# Mutating a nanobody against IseA

F197 is the very last residue of the target chain, an aromatic side chain at the tip of a short tail that also carries D194 and T195. The target was IseA, a DL-endopeptidase inhibitor from Bacillales, and the binder was a nanobody aimed at this tail and the neighbouring strands and helix. Every structure and outcome here came from computation, and none was measured in the laboratory.

Target sequence: MNKKVLLSSLALSLGLVSAGSGAFAASPSFGIEGVKSVAVSAPGKEGPATINNLTVKSVIPLLVHAKKLYTYTSRGGVTYQPETFQYKGTEYRYLSSDIGSKQQLMSYVKRAYTHNAAAFYVQTQFLEQNGRMAQVNTDIGNSMQYDKATARMVSKTAATAVFELSVPDQGTNQSVVVKLKKVSGYWRIDMSPDTLF

Starting nanobody: DVQLVESGGGVVQPGGSLRLSCVASGYSIIYLVVGWYRQAPGKEREKVAHIKSEYNKRYADSAKGRFTISRDESKNTVYLQMNSLRPEDTAAYYCRARIRRTKKNYWGQGTLVTVSS

Backbone model:
């Protein structure tokens, strides 16, 4: 099976239900830094990868999407019995094959993050071993509920934006600042996901 | 390995302020998640705050509105500014650093804060 048809491996998109939303009028070149577009979300639910009208309302689903990509990568992708190894006294796991090369991992993260944010994340949170990407074999939970956050706009230009979020976390709200940049017509988070989430 | 040295504890009257410092060595704080924890006598250690970046800070309910966590990358130091201190804030305060890549944790030796009349 071709890993580049990640979206055709509808397992990722099963919950996204592209069918229920009908036609996505355009199939934008998601992965515009790469070439091959991926199938995008159903219409009527502007996919976070296709947001070009960024508001206090639309930034929330963008962050939810970005957190899903972070969660996927930070737990190694499809982690069904990953191959592990020891490196400097710490157990690492190889990432799943769909994000198993540096190029694949970068392309995946750039679906919601700027190039610089993705590069910092990949450089600081992953290890390349024998041409394959790996990470420490430990997961960290996050109880913050970004889907229930509220946002205020701190600043916005044609190309950049900053929002302040109030995010519920176990009965209290936490303040998080999110920086975004417009890349080839779509808004991307311009901070490393491990510093944001 | 990361070494953490706390300072800034002391005795202060209720309503007073203290600033705790945690100087890290062996690793730049930009690659760490740094938190402050405290342990009062007879109680379990509890988180007070942590900082992932200047844009992502978290506080326990008991600290919100009174304490501020911050960092200075040029001094490789994380601070806890504690205002409006109360007797129930009396505890040993510990700095903890987690390396972002490896998830390994390191603790400082602690600094004592006493809030009493």
């Amino acid at each position: 099976m071709n890993k580049k048809v990640l979206l055709s491996s509808l397992a990722l998109s099963l919950g996204l239900v592209s069918a229920g939303s009908g036609a996505f009028a355009a199939s934008p070149s998601f992965g515009i830094e790469g070439v091959k577009s991926v199938a995008v979300s159903a219409p009527g639910k502007e996919g976070p990868a296709t947001i070009n009208n960024l508001t206090v309302k639309s930034v929330i689903p963008l962050l939810v999407h970005a957190k899903k990509l972070y969660t996927y990568t930070s737990r190694g992708g499809v982690t069904y019995q990953p191959e592990t190894f020891q490196y400097k006294g710490t157990e690492y796991r190889y990432l799943s094959s769909d994000i198993g090369s540096k190029q694949q991992l970068m392309s995946y993260v750039k679906r919601a993050y700027t190039h610089n944010a993705a590069a910092f994340y990949v450089q600081t949170q992953f290890l390349e071993q024998n041409g394959r990407m790996a990470q420490v074999n430990t997961d960290i939970g996050n109880s913050m509920q970004y889907d229930k956050a509220t946002a205020r706009m701190v600043s916005k230009t044609a190309a950049t934006a900053v929002f302040e979020l109030s995010v519920p976390d176990q009965g209290t709200n936490q303040s998080v600042v999110v920086k975004l940049k417009k890349v080839s017509g779509y808004w991307r988070i311009d901070m490393s996901p491990d510093t944001l989430f | 390995d990361v070494q953490l040295v706390e300072s800034g504890g002391g005795v202060v009257q209720p309503g007073g302020s203290l600033r705790l410092s945690c100087v890290a060595s062996g690793y730049s704080i930009i690659y760490l998640v740094v938190g402050w924890y405290r342990q009062a006598p007879g109680k379990e250690r509890e988180k007070v705050a942590h900082i992932k970046s200047e844009y992502n800070k978290r506080y326990a309910d008991s600290a919100k509105g009174r304490f501020t966590i911050s960092r200075d990358e040029s001094k490789n130091t994380v601070y806890l500014q504690m205002n409006s201190l109360r007797p129930e804030d009396t505890a040993a305060y510990y700095c903890r650093a987690r390396i972002r890549r490896t998830k390994k944790n390191y603790w400082g030796q602690g600094t004592l804060v006493t809030v009493s009349s």

Residues are numbered sequentially along each chain, not by an antibody scheme. At the start, the nanobody's CDR1 lay against target F120 and T124, while CDR2 reached the tail and the strand around V177. CDR3 stretched from target D194 across to V136, I140 and T90. In each round, a script made mutations in the template, meaning the best design so far, and the variant was compared with it.

## Round 1: Y55E, I99N and K103Y

Binder Y55, in CDR2, lay against target V177, K179 and M191 and shared a backbone hydrogen bond with V177. In CDR3, I99 had no steady contact, and K103 rested on target V136 and I140. Together, the three mutations were predicted to boost affinity, and the variant became the template.

E55 lost the backbone bond but kept all three neighbours and added a salt bridge to K179. Y103 covered V136 and I140, while N99 stayed out of contact. Elsewhere, binder Y31 traded F120 for Q123, S53 met T195, and backbone bonds to target L196 and F197 disappeared. The charge pair and the ring on a hydrophobic patch were both plausible contributors, but this round could not separate them.

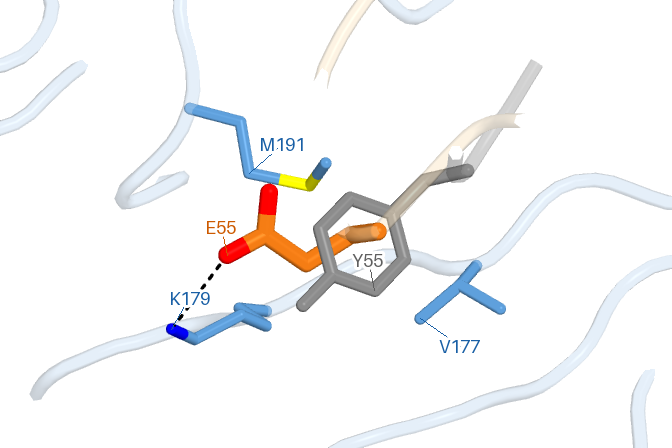
Y55E beside target V177, K179 and M191, with the old side chain in gray, the new one in orange and target residues in blue. Here and below, any dashes link polar atoms that lie close in one sampled model; the text counts only contacts that most of the models share.

## Round 2: N56A

Binder N56, in CDR2, hydrogen-bonded to the backbone of target V177 and T195. With N56A, the binder was expected to bind about as tightly, and the template was unchanged.

The pose shifted, A56 settled against T195, and binder K52 found the backbone of D194. Binder S53 and R100 lost their packing on T195 and F120, respectively. The new contacts may have offset the losses, so the asparagine's bonds appeared replaceable.

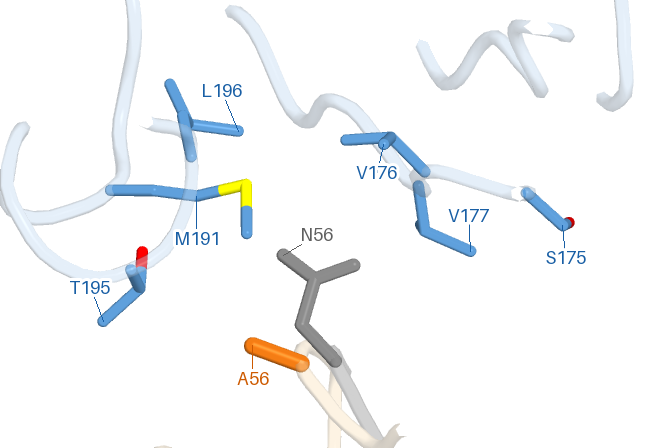
N56A among target S175, V176, V177, M191, T195 and L196.

## Round 3: Y31S

Binder Y31, in CDR1, lay on the target helix at Q123 and T124 and hydrogen-bonded to Q123. Checked in silico, Y31S looked like a downgrade and was set aside.

S31 only grazed T124, and a regained bond from binder K52 to the F197 backbone did not make up the difference. Serine kept a hydroxyl but probably lacked the reach and surface of the ring.

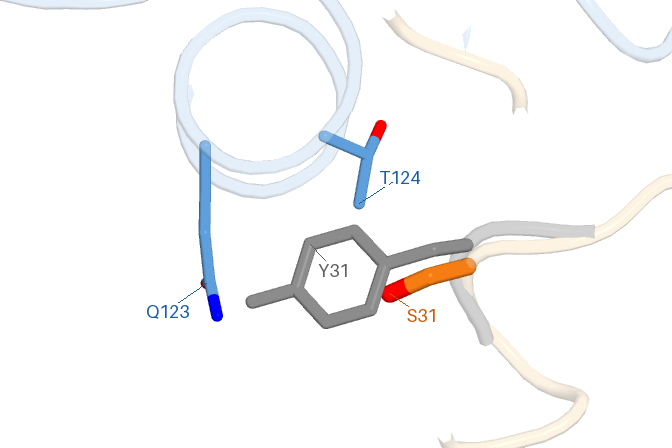
Y31S next to target Q123 and T124.

## Round 4: L32Y

Binder L32, the next residue in CDR1, had no steady contact with the target. With L32Y, the modelled complex seemed more tightly bound, and this variant became the template.

Y32 made no steady contact either, so the interface did not explain the gain. The ring might have supported the nanobody's own loops, but that was a guess.

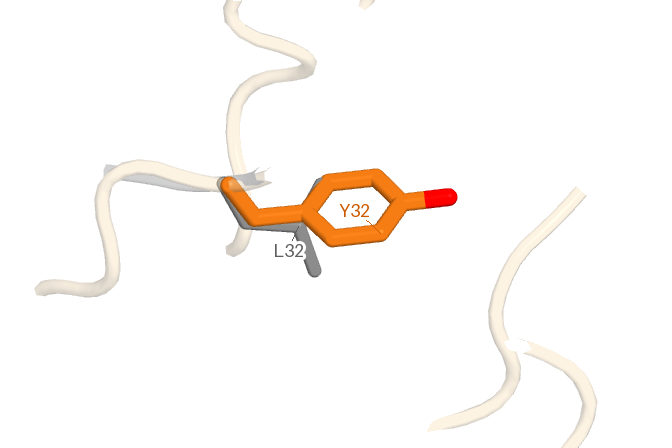
L32Y, with no target residue close enough to be drawn.

## Round 5: V34M and T102D

Binder V34, in CDR1, was out of contact, and T102, in CDR3, brushed target Y92 and V136. The double variant was a keeper, predicted to bind better, and both mutations entered the template.

M34 remained off the interface, while D102 lightly touched T90 as well as Y92 and V136. Such faint contacts explained little, and neither mutation could be credited alone.

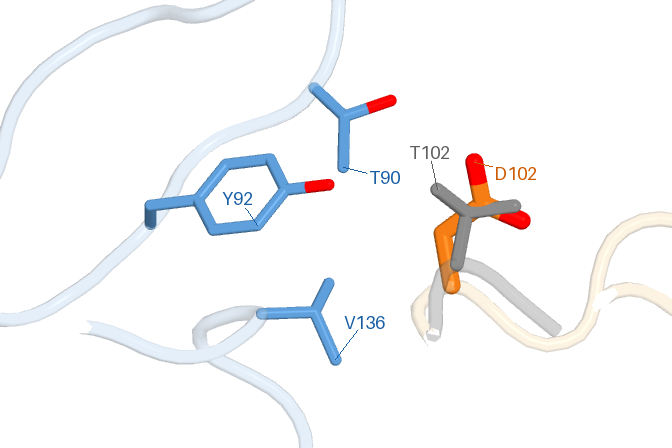
T102D near target T90, Y92 and V136.

## Round 6: K52S, E55Y and D102N

Binder K52 rested on target T195, E55 paired with K179 while touching V177 and M191, and D102 skimmed T90, Y92 and V136. Assessed against the target, this variant showed a large loss in predicted affinity and was discarded.

S52 and N102 kept their predecessors' contacts. Y55 still lay on V177 and K179 but lacked the salt bridge and the M191 contact. The pose shifted, with binder R100 meeting T124 and R58 losing its bond to the S175 backbone. Position 55 was the likeliest culprit, though it was not isolated.

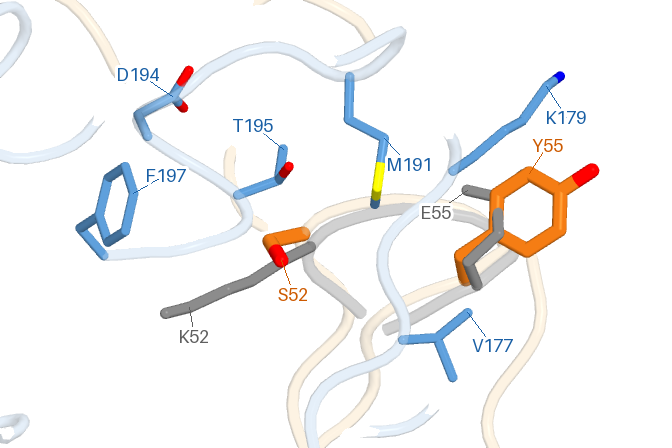
E55Y and K52S with target V177, K179, M191, D194, T195 and F197.

## Round 7: R101Y

Binder R101, in CDR3, lay against target Y92, Q125 and F126 and hydrogen-bonded to the backbone of Q123 and F126. The R101Y mutation was predicted to compromise affinity severely and was not kept.

The variant could not be placed on the target with confidence. Arginine can donate hydrogen bonds to several backbone carbonyls at once, which probably suited the end of this helix. Tyrosine offered bulk but only one donor.

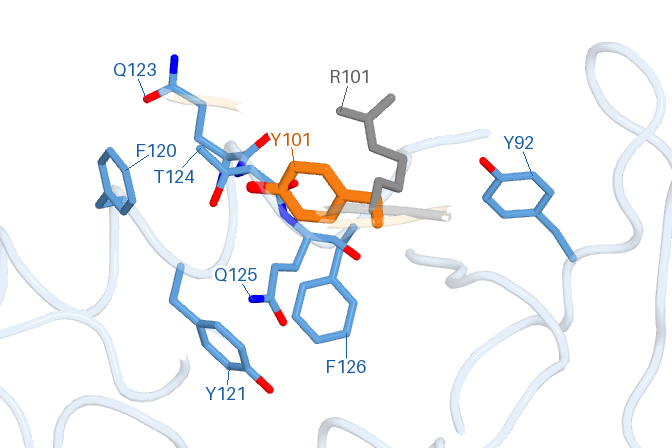
R101Y, laid onto the earlier design's pose, with target Y92, F120, Y121 and Q123 through F126.

## Round 8: D102H and Y103V

Binder D102 sat at the fringe of target T90, Y92 and V136, and Y103 covered V136 and I140. With D102H and Y103V, the binder was expected to bind far less tightly, so the template stood.

No reliable binding arrangement emerged. Valine may have been too short to cover the patch, but histidine could also have disturbed the loop.

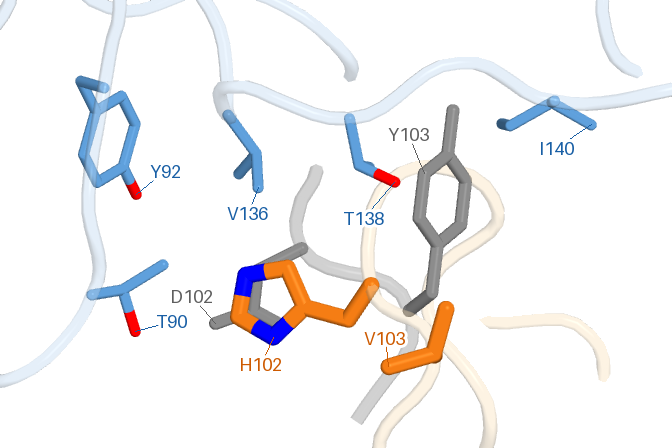
D102H and Y103V with target T90, Y92, V136, T138 and I140.

## Round 9: N56D

Binder N56 bridged the backbones of target V177 and T195. In silico, N56D looked like a major downgrade and was rejected.

The variant's position on the target was uncertain. Since alanine had been tolerated, lost hydrogen bonds alone were an unlikely cause. More probably, aspartate placed a negative charge against backbone carbonyl oxygens, where the asparagine amide could act as a donor.

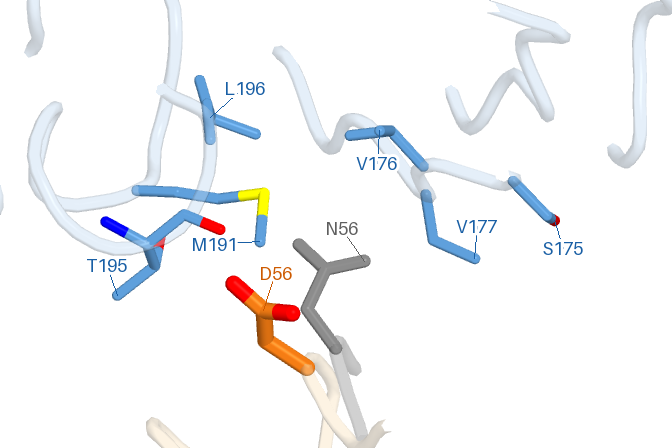
N56D, laid onto the earlier design's pose, with target S175, V176, V177, M191, T195 and L196.

## Round 10: R100F, D102N and Y103K

In CDR3, binder R100 leaned on target F120 and formed a salt bridge with D194. D102 touched the target only lightly, and Y103 lay over V136 and I140. With these three mutations, the modelled complex seemed much more loosely bound, and none was kept.

No dependable pose was found. Phenylalanine could not pair with D194, and lysine at 103 had at least reached its patch in the starting design. That cast suspicion on R100F without proving it responsible.

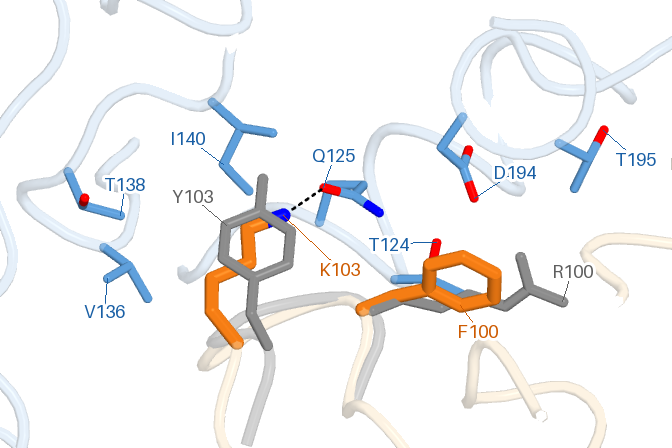
R100F and Y103K with target T124, Q125, V136, T138, I140, D194 and T195.

## Round 11: R101P

Binder R101 held the backbone of target Q123 and F126 while lying along Y92, Q125 and F126. The R101P variant was one to drop, predicted to bind far worse.

It had no well-defined place on the target. Like tyrosine, proline could not reproduce arginine's bonds, and its ring may also have distorted CDR3.

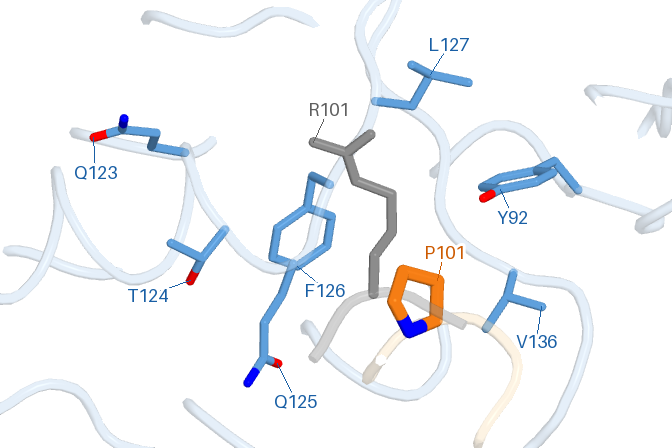
R101P, laid onto the earlier design's pose, with target Y92, Q123 through L127, and V136.

## Round 12: Y31R and R101P

Binder Y31 and R101 both bonded to target Q123, with Y31 also covering T124 and R101 reaching Y92, Q125 and F126. This variant gave a large loss in computed affinity and was left behind.

Its docking was unreliable. R101P alone had done the same, so the round showed only that arginine at 31 did not rescue it.

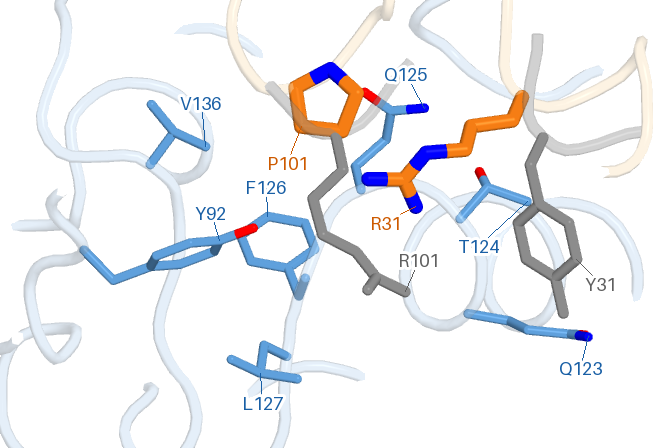
R101P and Y31R with target Y92, Q123 through L127, and V136.

## Round 13: E55T

Binder E55 lay across target V177, K179 and M191, its carboxylate paired with K179. The E55T mutation was predicted to compromise affinity, and glutamate stayed.

Of those three neighbours, T55 touched only V177, although binder R100 gained contact with T124. This single mutation suggested that glutamate's charge, its length or both mattered. The long but neutral tyrosine had appeared only in designs predicted to be weaker, which pointed toward charge.

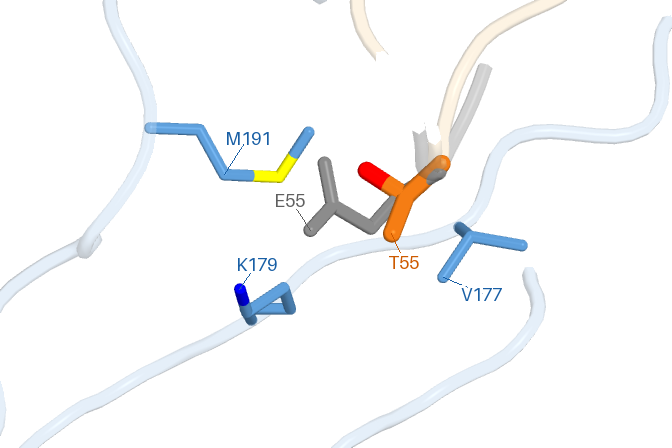
E55T beside target V177, K179 and M191.

## Round 14: N56G and R101T

Binder N56 bonded to the target backbone at V177 and T195, and R101 did so at Q123 and F126. With N56G and R101T, the binder was expected to bind much less tightly, and the pair was discarded.

No trustworthy pose resulted. Earlier rounds suggested that losing R101 was enough, leaving glycine's own effect unknown.

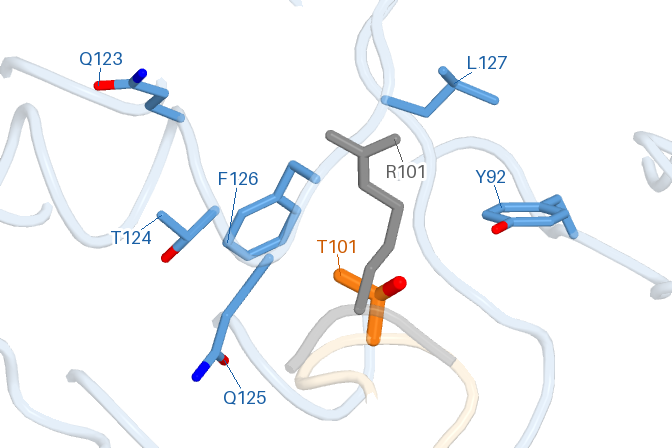
R101T, laid onto the earlier design's pose, with target Y92 and Q123 through L127.

## Round 15: Y27W and K104Y

Binder Y27, in CDR1, grazed target K88, and K104, in CDR3, hydrogen-bonded to T90. Checked computationally, the pair looked like a steep downgrade and was not adopted.

The nanobody took a different pose, in which neither new ring made steady contact. Losing the T90 bond or adding bulk at this edge could have been responsible.

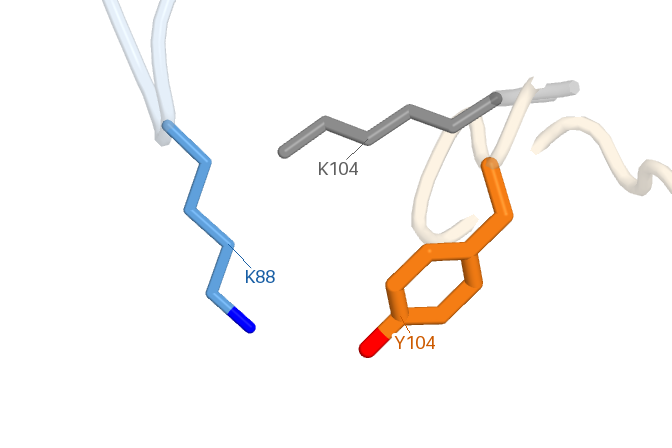
K104Y with target K88, the old binder laid onto the new pose.

## Round 16: I30E, E55Y and D102T

Binder I30, in CDR1, brushed target F120, Q123 and T124. E55 paired with K179 beside V177 and M191, and D102 skimmed T90, Y92 and V136. With all three mutated, the predicted complex seemed far more loosely bound, and the template stayed.

E30 grazed only F120, and T102 only Y92 and V136. As in round 6, Y55 lacked the salt bridge and the M191 contact, the pose shifted, and binder R58 let go of S175. The repetition implicated E55Y, although it again had companions.

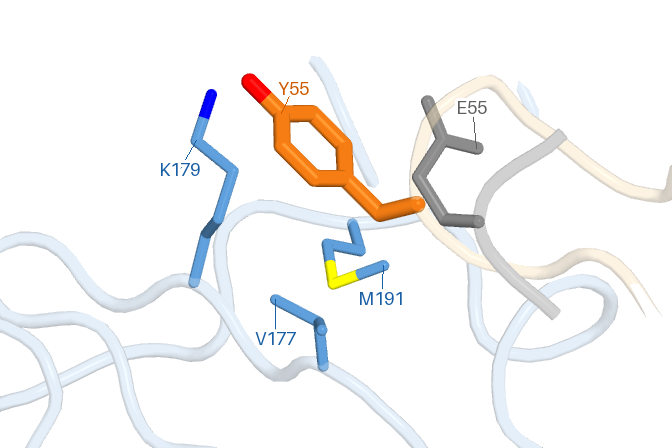
E55Y beside target V177, K179 and M191.

## Round 17: Y103G

Binder Y103 spread its ring over target V136 and I140. The Y103G variant was predicted to bind worse and was dropped.

G103 made no steady contact, the pose shifted, and binder K104 picked up a bond to the K88 backbone. Uncovering the hydrophobic patch probably cost more than that bond returned.

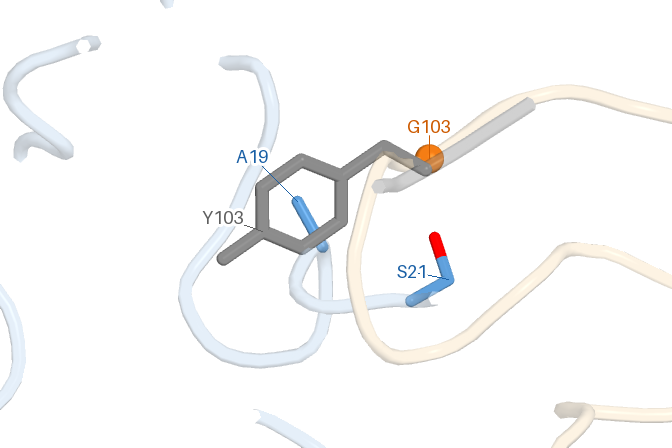
Y103G with target A19 and S21, the old binder laid onto the new pose.

## Round 18: Y103I

The template again offered binder Y103 against target V136 and I140. Variant Y103I showed a large loss in predicted affinity and was rejected.

Unlike the glycine variant, it could not be placed confidently, so hydrophobicity alone was evidently not enough. Isoleucine and valine both branch at the β-carbon, which may have strained the loop or crowded the patch. Tyrosine, lysine and glycine have no such branch.

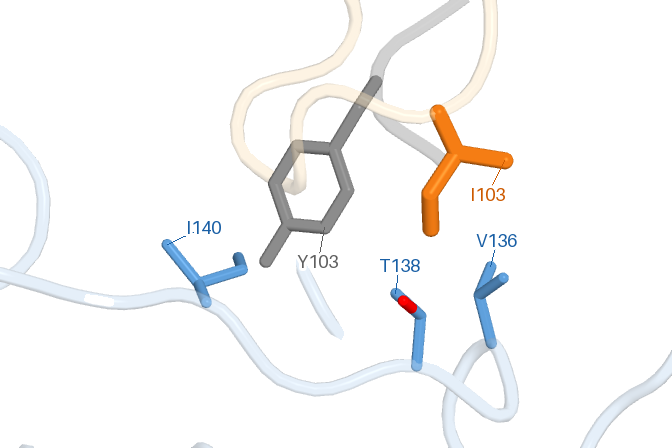
Y103I with target V136, T138 and I140.

## The resulting design

The best design was the template from round 5, carrying L32Y, V34M, Y55E, I99N, T102D and K103Y. It was predicted to bind far better than the starting nanobody, with a confidently modelled interface.

Final nanobody: DVQLVESGGGVVQPGGSLRLSCVASGYSIIYYVMGWYRQAPGKEREKVAHIKSEENKRYADSAKGRFTISRDESKNTVYLQMNSLRPEDTAAYYCRARNRRDYKNYWGQGTLVTVSS

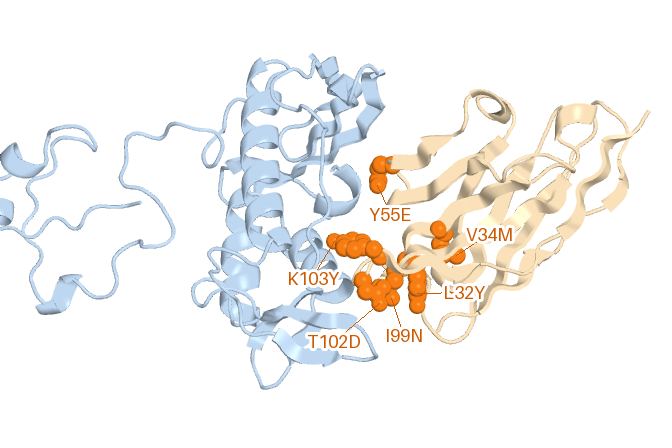
The whole final complex, with the target in pale blue, the binder in pale orange and side chains that differ from the start as orange spheres.

## What IseA wants from a binder

The predictions favored arginine at binder position 101, bonding to the target backbone at Q123 and F126, and no replacement tried there was tolerated. They also favored glutamate at 55 to pair with K179, tyrosine at 31 to cover Q123 and T124, and tyrosine at 103 over V136 and I140. Position 56 suited a small neutral residue, either asparagine or alanine.

Binder R100 against D194 and K104 against T90 looked worth keeping, though neither was mutated alone. Binder K52 and S53 on T195, and R58 on the S175 backbone, completed the interface. Y32 helped without steady target contact, as did M34 and D102 taken together with very little.

The predictions argued against a negative charge at 56, a short side chain at 31, a neutral residue at 55, and glycine or especially a β-branched residue at 103.